# Side-chain variants of a minibinder against a GNAT family acetyltransferase

The surface covered by the binder centred on a target helix bearing exposed leucine, alanine and methionine side chains. Around it, loops, a strand and a second helix formed a rim rich in charged residues. The target was an acetyltransferase (GNAT) family protein from Propionibacteriaceae, and the sequence used may represent one domain of it.

Target sequence: MAPPRYRSARRDESLLVAALTMQAARAEGRTIPEKFMDRFAETWLALDGQHPVWICEFDGEHVGFLQAARIRPLPWPGVSGGGELREERLFVRAEHAAQGFDVGLRAAAAAWSASRGVRWVPADG

The binder, 92 residues long, met this surface with its first two helices and the loop between them.

Starting design: PSRAERRRRVERTMREDKFIVERAGLTNEQAFRFGKHIVKQLVAMGYPADDIREIKENLLRLLKENGFSDETVERTRRFWDRMIAEYERRNS

Here is the predicted structure of the unmutated complex.
């Protein structure tokens, strides 16, 4: 069995991310609006780069994701830094719970942040 | 793009379509809207019309296999056929 893979979602993957988002929303008991995919695809393009997403692939399937927000401060004299990457949403499909995919997704976001001098802010546990 | 790159793009699209149709829990209306977004994206990205037709037939098969209504399947087919015809007309 191949190990899980963690990768950044591509710009052209709005519908894949939307599908994963719908699964996450249903797991929280939310009703999915009929035009959700339309709105997601439009917003994804409009906000390009502002909400990075990592996808967990396992056994040929997309089994989870982490959505984050880039927060860039306005400049201030004497302060340097790349801002923050703040966790917004983390989801792993229920049949894969407890396989560490949540830890791997957070590690991917943290590694990305570290490589850019960005402060990684996971969600409160 | 090379012949190999075209094949890889088509196969990637079909794999993503399969995941979405099978796993996203789409209603019939959502499935139609999903198909609408896909063909618009393929046209905007400049896929050859024959590649778009191959993706069309795969999507229609996926919808049938996953229990979407005959009306949804036919509505999707009609929309894609119109989009492809318009696309070919612009490029003739």
């Amino acid at each position: 069995m191949a190990p899980p893979r963690y990768r950044s979602a591509r710009r052209d993957e709005s519908l894949l991310v939307a599908a994963l988002t719908m699964q996450a929303a249903r797991a929280e008991g939310r009703t999915i609006p009929e035009k959700f995919m339309d709105r997601f695809a439009e917003t994804w393009l409009a906000l390009d780069g502002q909400h990075p997403v990592w996808i967990c692939e396992f056994d040929g399937e997309h089994v989870g994701f982490l959505q984050a927000a880039r927060i860039r401060p306005l400049p201030w004299p004497g302060v340097s830094g790349g801002g923050e990457l703040r966790e917004e949403r983390l989801f792993v499909r229920a049949e894969h719970a407890a396989q560490g995919f949540d830890v791997g997704l957070r590690a991917a976001a943290a590694a990305w942040s570290a490589s850019r001098g960005v402060r990684w802010v996971p969600a409160d546990g | 793009p090379s012949r190999a790159e075209r094949r890889r793009r088509v196969e990637r699209t079909m794999r993503e379509d399969k995941f979405i149709v099978e796993r996203a829990g789409l209603t019939n209306e959502q499935a139609f809207r999903f198909g609408k977004h896909i063909v618009k994206q393929l046209v905007a990205m400049g896929y050859p019309a024959d590649d778009i037709r191959e993706i069309k037939e795969n999507l229609l098969r996926l919808l049938k296999e996953n229990g979407f209504s005959d009306e949804t399947v036919e509505r999707t087919r009609r929309f894609w056929d119109r989009m492809i015809a318009e696309y070919e007309r612009r490029n003739s």

All structures and outcomes described here were computational predictions, and none was checked by experiment. Each candidate carried one mutation and was compared with the running best from which it was made, beginning with the starting design.

1. The mutation p.Ala24Phe enlarged a binder loop residue that lay against target Ala19 and formed a backbone hydrogen bond with target Arg26. The candidate was a poorer predicted binder, and alanine was kept. It could not be placed reliably on the target, so its contacts were unknown, but the space beside the target helix was probably too tight for a ring.

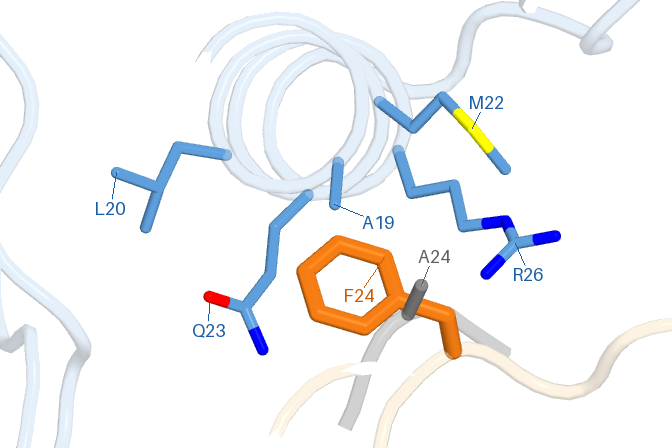
The site of p.Ala24Phe, with the old side chain in gray, the new one in orange and target residues, including Ala19 and Arg26, in blue. Only one of the repeated predictions is pictured each time, with dashes for its possible hydrogen bonds; the description keeps to bonds found in a majority of the models.

2. In the binder's first helix, p.Glu16Tyr replaced a glutamate that formed a salt bridge with target Arg10 while lying near the like charge of target Glu13. Predicted affinity decreased, and the mutation was dropped. No dependable model of the complex emerged. Losing the salt bridge may have cost more than relieving the repulsion returned.

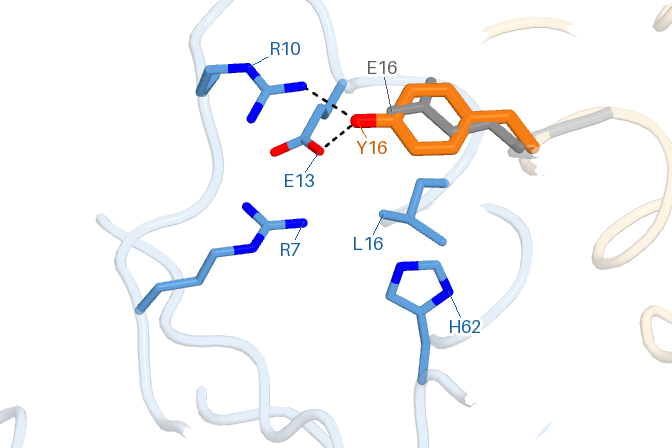
The p.Glu16Tyr mutation beside target Arg10, Glu13 and Leu16.

3. Binder Arg23, changed by p.Arg23Trp, formed salt bridges with target Glu61 and Glu95 and a backbone hydrogen bond with target Gln23, but also approached the positive target Arg93. Predicted affinity was essentially unchanged, so arginine stayed. Tryptophan preserved the backbone bond and rested against Arg93. This packing, with the removal of charge repulsion, plausibly offset the lost salt bridges.

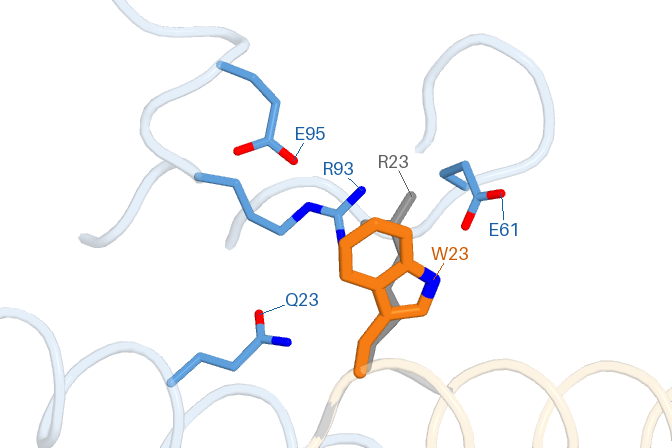
Target Gln23, Glu61, Arg93 and Glu95 around p.Arg23Trp.

4. With p.Phe19Trp, a larger ring replaced a first-helix phenylalanine that touched target Leu16, Leu20 and His62. The modelled interface improved, and this candidate became the running best. Tryptophan retained those contacts, reached target Gln23 and formed a hydrogen bond with target Glu61, although binder Ile38 lost contact with target Leu15. The likely advantage was that the indole ring offers both a broad nonpolar face and an NH donor, which phenylalanine lacks.

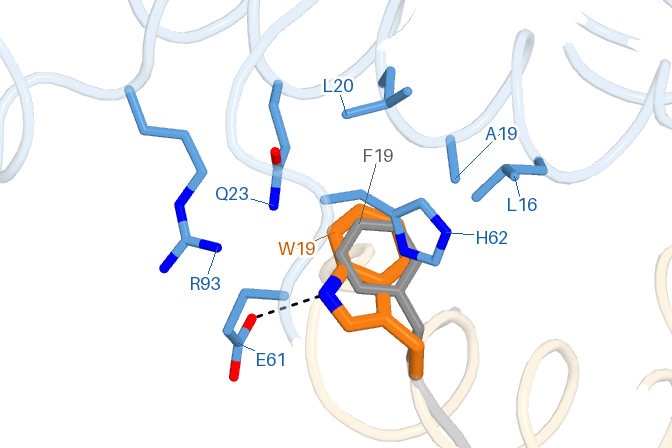
The p.Phe19Trp mutation among target Leu16, Leu20, Gln23, Glu61 and His62.

5. The mutation p.Arg23Val put a short, branched side chain in place of the arginine that paired with target Glu61 and Glu95. It was predicted to destabilize the complex and was not kept. Only the backbone hydrogen bond to target Gln23 remained. Valine apparently gave up the salt bridges without the reach that had let tryptophan find compensating contact.

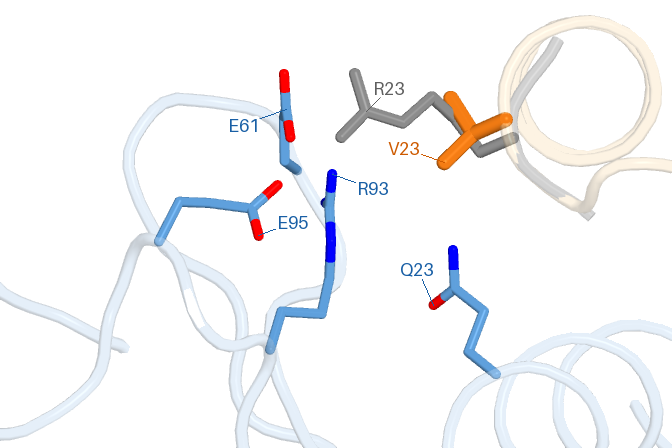
The site of p.Arg23Val with target Gln23, Glu61, Arg93 and Glu95.

6. In the binder's second helix, p.His37Gln altered a residue that contacted target Leu15, Asp38 and Ala41 and was hydrogen-bonded to Asp38. Predicted affinity increased greatly, and the mutation was carried forward. Glutamine had the same partners, including the hydrogen bond, so the contacts did not explain the gain. Its flexible amide may have met the aspartate with better geometry than the rigid ring could.

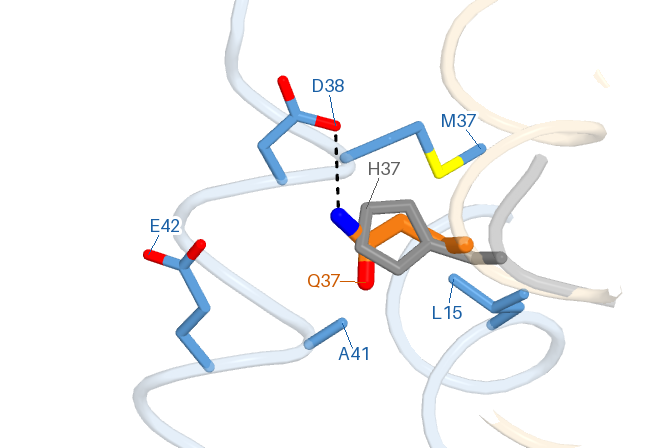
Target Leu15, Asp38 and Ala41 around p.His37Gln.

7. The mutation p.Glu29Leu removed a negative charge from a second-helix position that lay against target Glu34. This candidate was expected to be a weaker binder and was set aside. Leucine touched the same residue, leaving no evident cause in the contacts. A nonpolar side chain may simply have been ill suited to this charged edge of the interface.

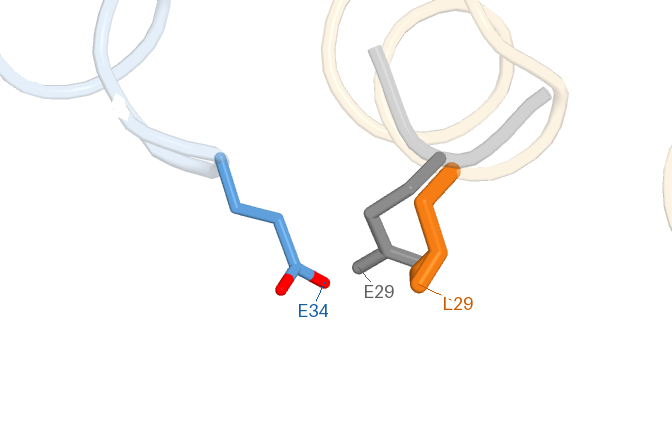
The p.Glu29Leu mutation next to target Glu34.

8. An aliphatic side chain replaced the indole in p.Trp19Ile, where tryptophan had contacted target Leu16, Leu20 and His62 and bonded to target Glu61. The modelled interface deteriorated sharply, and tryptophan was retained. Isoleucine only grazed target Gly60, Glu61 and His62. Binder Arg23 also lost its backbone bond to target Gln23, while binder Gln41 gained contact with target Leu15. Hydrophobicity alone seemed insufficient without the size to span this patch.

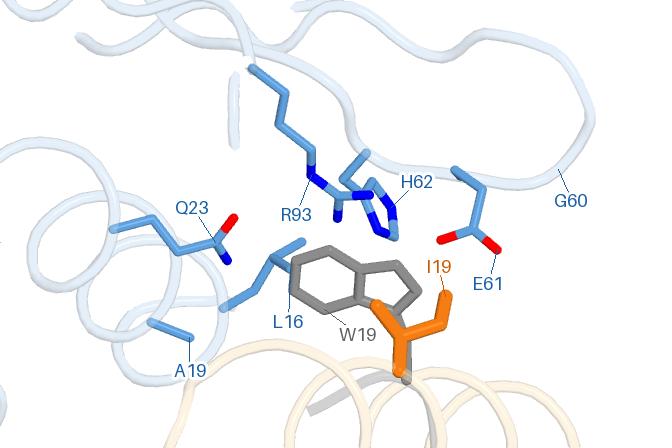
The site of p.Trp19Ile with target Leu16, Gly60, Glu61 and His62.

9. Further along the second helix, p.Gln41His replaced a glutamine that formed a hydrogen bond with target Ser14. Predicted affinity decreased, leaving the running best unchanged. Histidine leaned on target Asp12 instead, and binder Met45 lost its own contact with that aspartate. A new hydrogen bond from binder Glu16 to the backbone of target Leu16 apparently did not repay these losses.

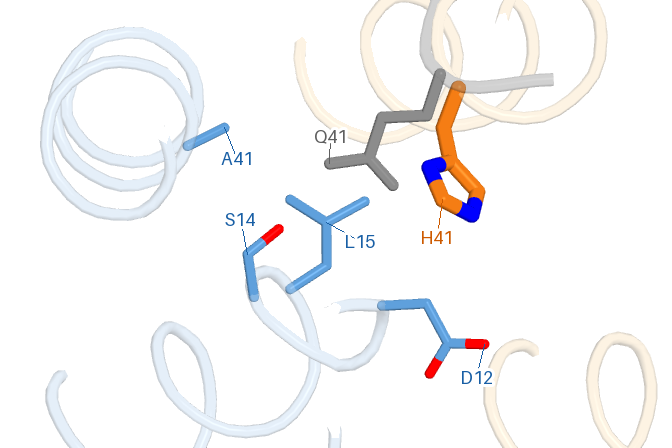
Target Asp12, Ser14 and Leu15 near p.Gln41His.

10. In the binder's loop, p.Leu26Met exchanged a leucine touching target Met22 for an unbranched side chain. The mutation was predicted to stabilize the complex and joined the running best. The methionine contacted target Met37 in place of Met22. Its length and flexibility may have allowed a more comfortable nonpolar fit, although a change of partner alone did not establish the cause.

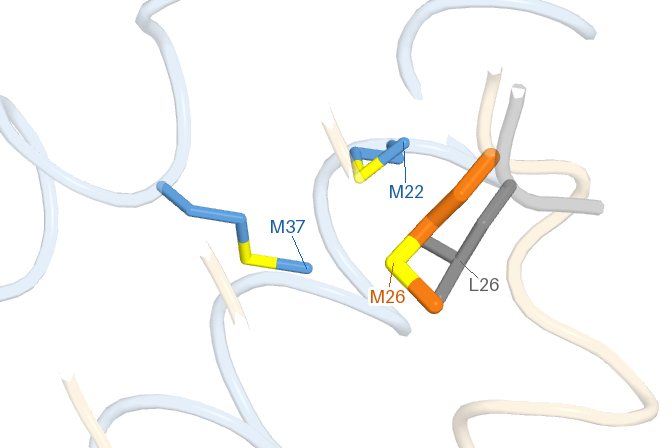
The p.Leu26Met mutation with target Met22 and Met37.

11. The mutation p.Arg33Lys conserved the charge of a second-helix arginine that lay along target Lys35 and Asp38 and formed a salt bridge with the latter. The result was a far poorer predicted binder, which was discarded. Its position on the target was too uncertain for contacts to be assigned. Positive charge was evidently not enough, and the flat, hydrogen-bonding guanidinium group of arginine may have mattered more.

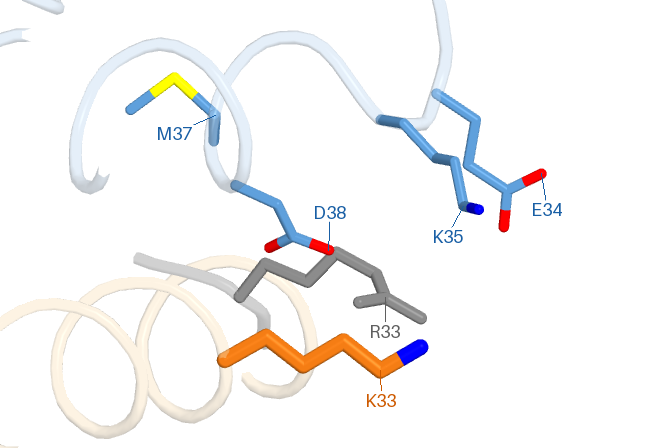
The site of p.Arg33Lys with target Glu34, Lys35 and Asp38.

12. Binder Phe34, the site of p.Phe34Asp, rested against target Leu15 and Met37. Predicted affinity decreased steeply, and phenylalanine stayed. The prediction yielded no trustworthy arrangement of the two proteins. Aspartate would presumably have removed the ring's packing and pushed a charge against nonpolar side chains, which cannot replace the water a carboxylate loses on burial.

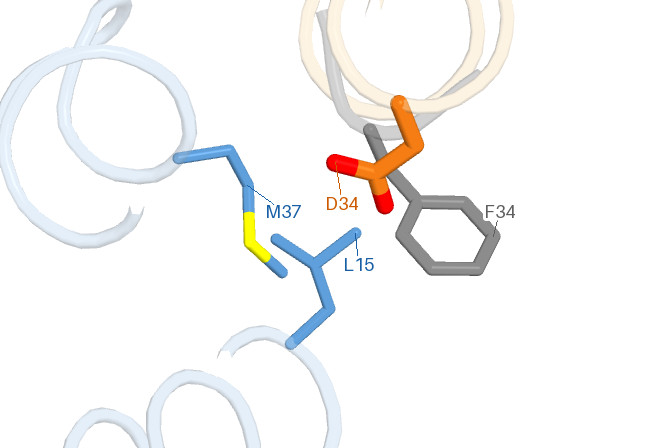
The p.Phe34Asp variant laid onto the earlier design's pose, with target Leu15 and Met37.

13. In p.Arg33Gln, a neutral amide replaced the arginine that paired with target Asp38 near the like charge of target Lys35. The modelled interface was about as good as before, and arginine was kept. Glutamine touched both residues and formed a hydrogen bond with the backbone of Asp38, while binder Phe34 lost contact with target Met37. Together with the lysine result, this suggested that suitable hydrogen-bonding geometry counted for more here than charge.

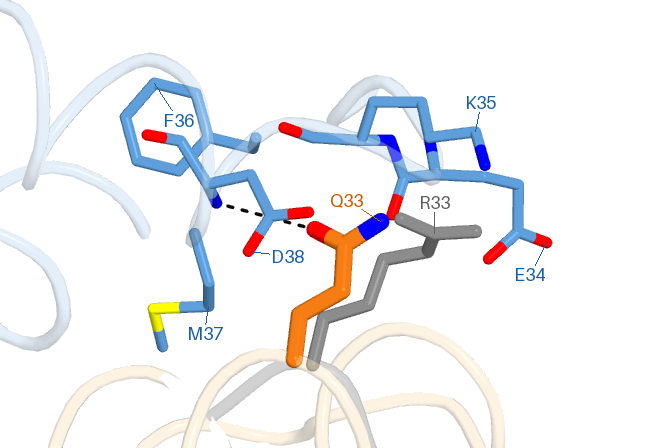
Target Lys35, Met37 and Asp38 around p.Arg33Gln.

14. The mutation p.Ala24Lys introduced a long, positive side chain where alanine adjoined target Ala19 and made a backbone bond with target Arg26. The candidate was expected to be a much weaker binder and was not carried forward. As with phenylalanine at this position, no reliable complex was obtained. Crowding could account for both results, with repulsion from Arg26 perhaps adding to the penalty for lysine.

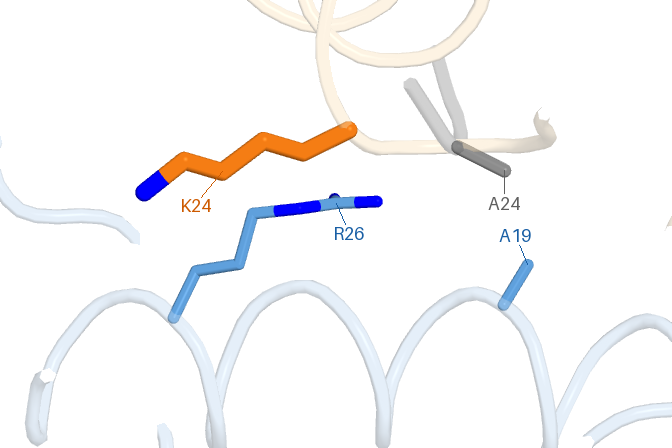
The p.Ala24Lys variant laid onto the earlier design's pose, with target Ala19 and Arg26.

15. In the first helix, p.Ile20Trp enlarged a residue seated against target Leu15, Leu16 and Ala19. It was predicted to destabilize the complex severely, so isoleucine remained. The binding arrangement could not be modelled with confidence. Isoleucine probably filled the available space already, and an indole would have held the binder and target helices apart.

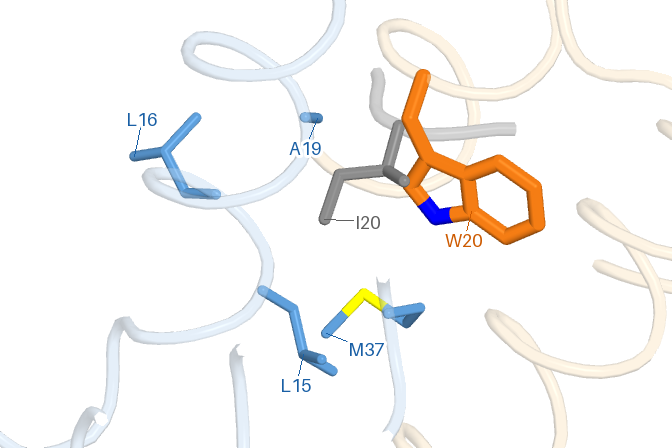
The p.Ile20Trp mutation among target Leu15, Leu16, Ala19 and Met37.

16. The mutation p.Trp19Tyr substituted another polar aromatic residue for the tryptophan that covered target Leu16, Leu20 and His62 and bonded to target Glu61. The modelled interface deteriorated, and the running best stood. Tyrosine still touched Leu16 and His62 and formed hydrogen bonds with target Gln23 and the His62 backbone, but it missed Leu20 and Glu61. Binder Ala24 gained contact with target Met22, whereas binder Arg23 lost its backbone bond to Gln23. Like phenylalanine, the single ring seemed only a partial substitute for the indole.

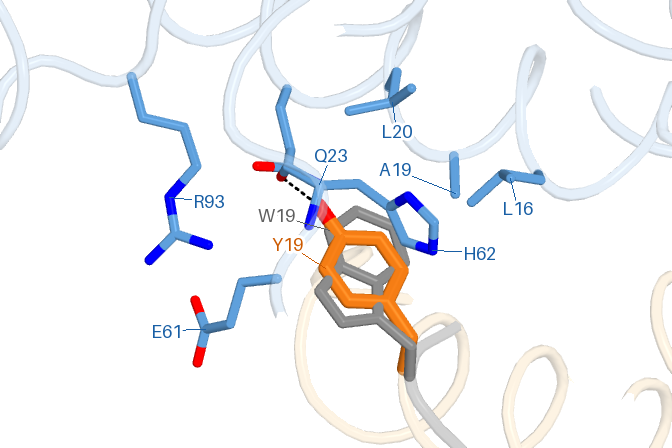
The site of p.Trp19Tyr with target Leu16, Leu20, Gln23, Glu61 and His62.

17. In the second helix, p.Ile38Arg placed a charged residue where isoleucine, in the running best, touched target Leu15. Predicted affinity increased, and the mutation was adopted. Arginine contacted the same leucine and showed no new salt bridge, so the contacts left the gain unexplained. Its aliphatic stem may have preserved the packing while its charged tip favored solvent or the general vicinity of target Asp12.

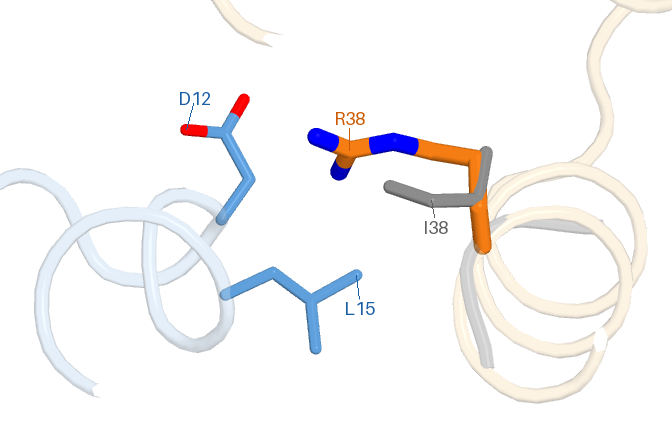
Target Asp12 and Leu15 beside p.Ile38Arg.

The best design overall carried p.Phe19Trp/p.Leu26Met/p.His37Gln/p.Ile38Arg. It was a far better predicted binder than the starting design, and its interface was modelled with confidence.

Final design: PSRAERRRRVERTMREDKWIVERAGMTNEQAFRFGKQRVKQLVAMGYPADDIREIKENLLRLLKENGFSDETVERTRRFWDRMIAEYERRNS

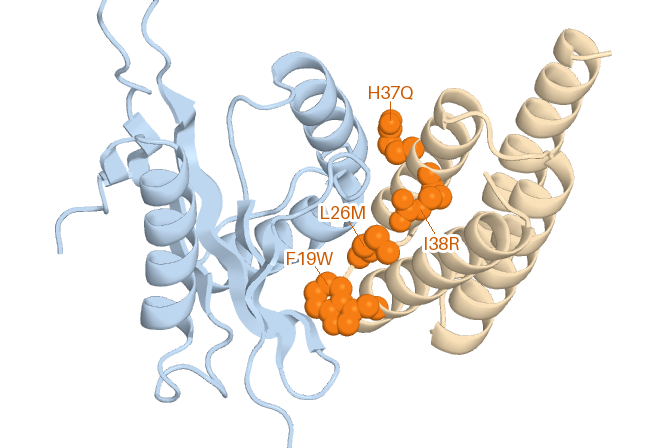
The whole final complex, with the target in pale blue, the binder in pale orange and the side chains that differ from the start as orange spheres.

Against this target, the predictions favored a closely fitted nonpolar centre. Binder position 19 was best served by tryptophan, which covered target Leu16, Leu20 and His62 while bonding to target Glu61. Binder Ile20 and Phe34 supplied hydrophobic contact around target Leu15, and a small residue at binder position 24 suited the loop's close approach to target Ala19 and Arg26. Methionine was preferred to leucine at binder position 26, although its contact with target Met37 did not persist in the final model.

Around that centre, the predictions mostly favored long polar side chains. Facing target Asp38, these were glutamine at binder position 37, which gave the largest predicted gain, and arginine or glutamine at position 33. Binder position 23 accepted arginine or tryptophan, both able to reach the target's charged rim, and binder Glu16, Glu29, Arg38 and Gln41 were each preferred to the one alternative examined. The binder changes to avoid, according to the predictions, were bulky residues at positions 20 and 24, a carboxylate at 34, smaller side chains at 19, valine at 23 and lysine at 33.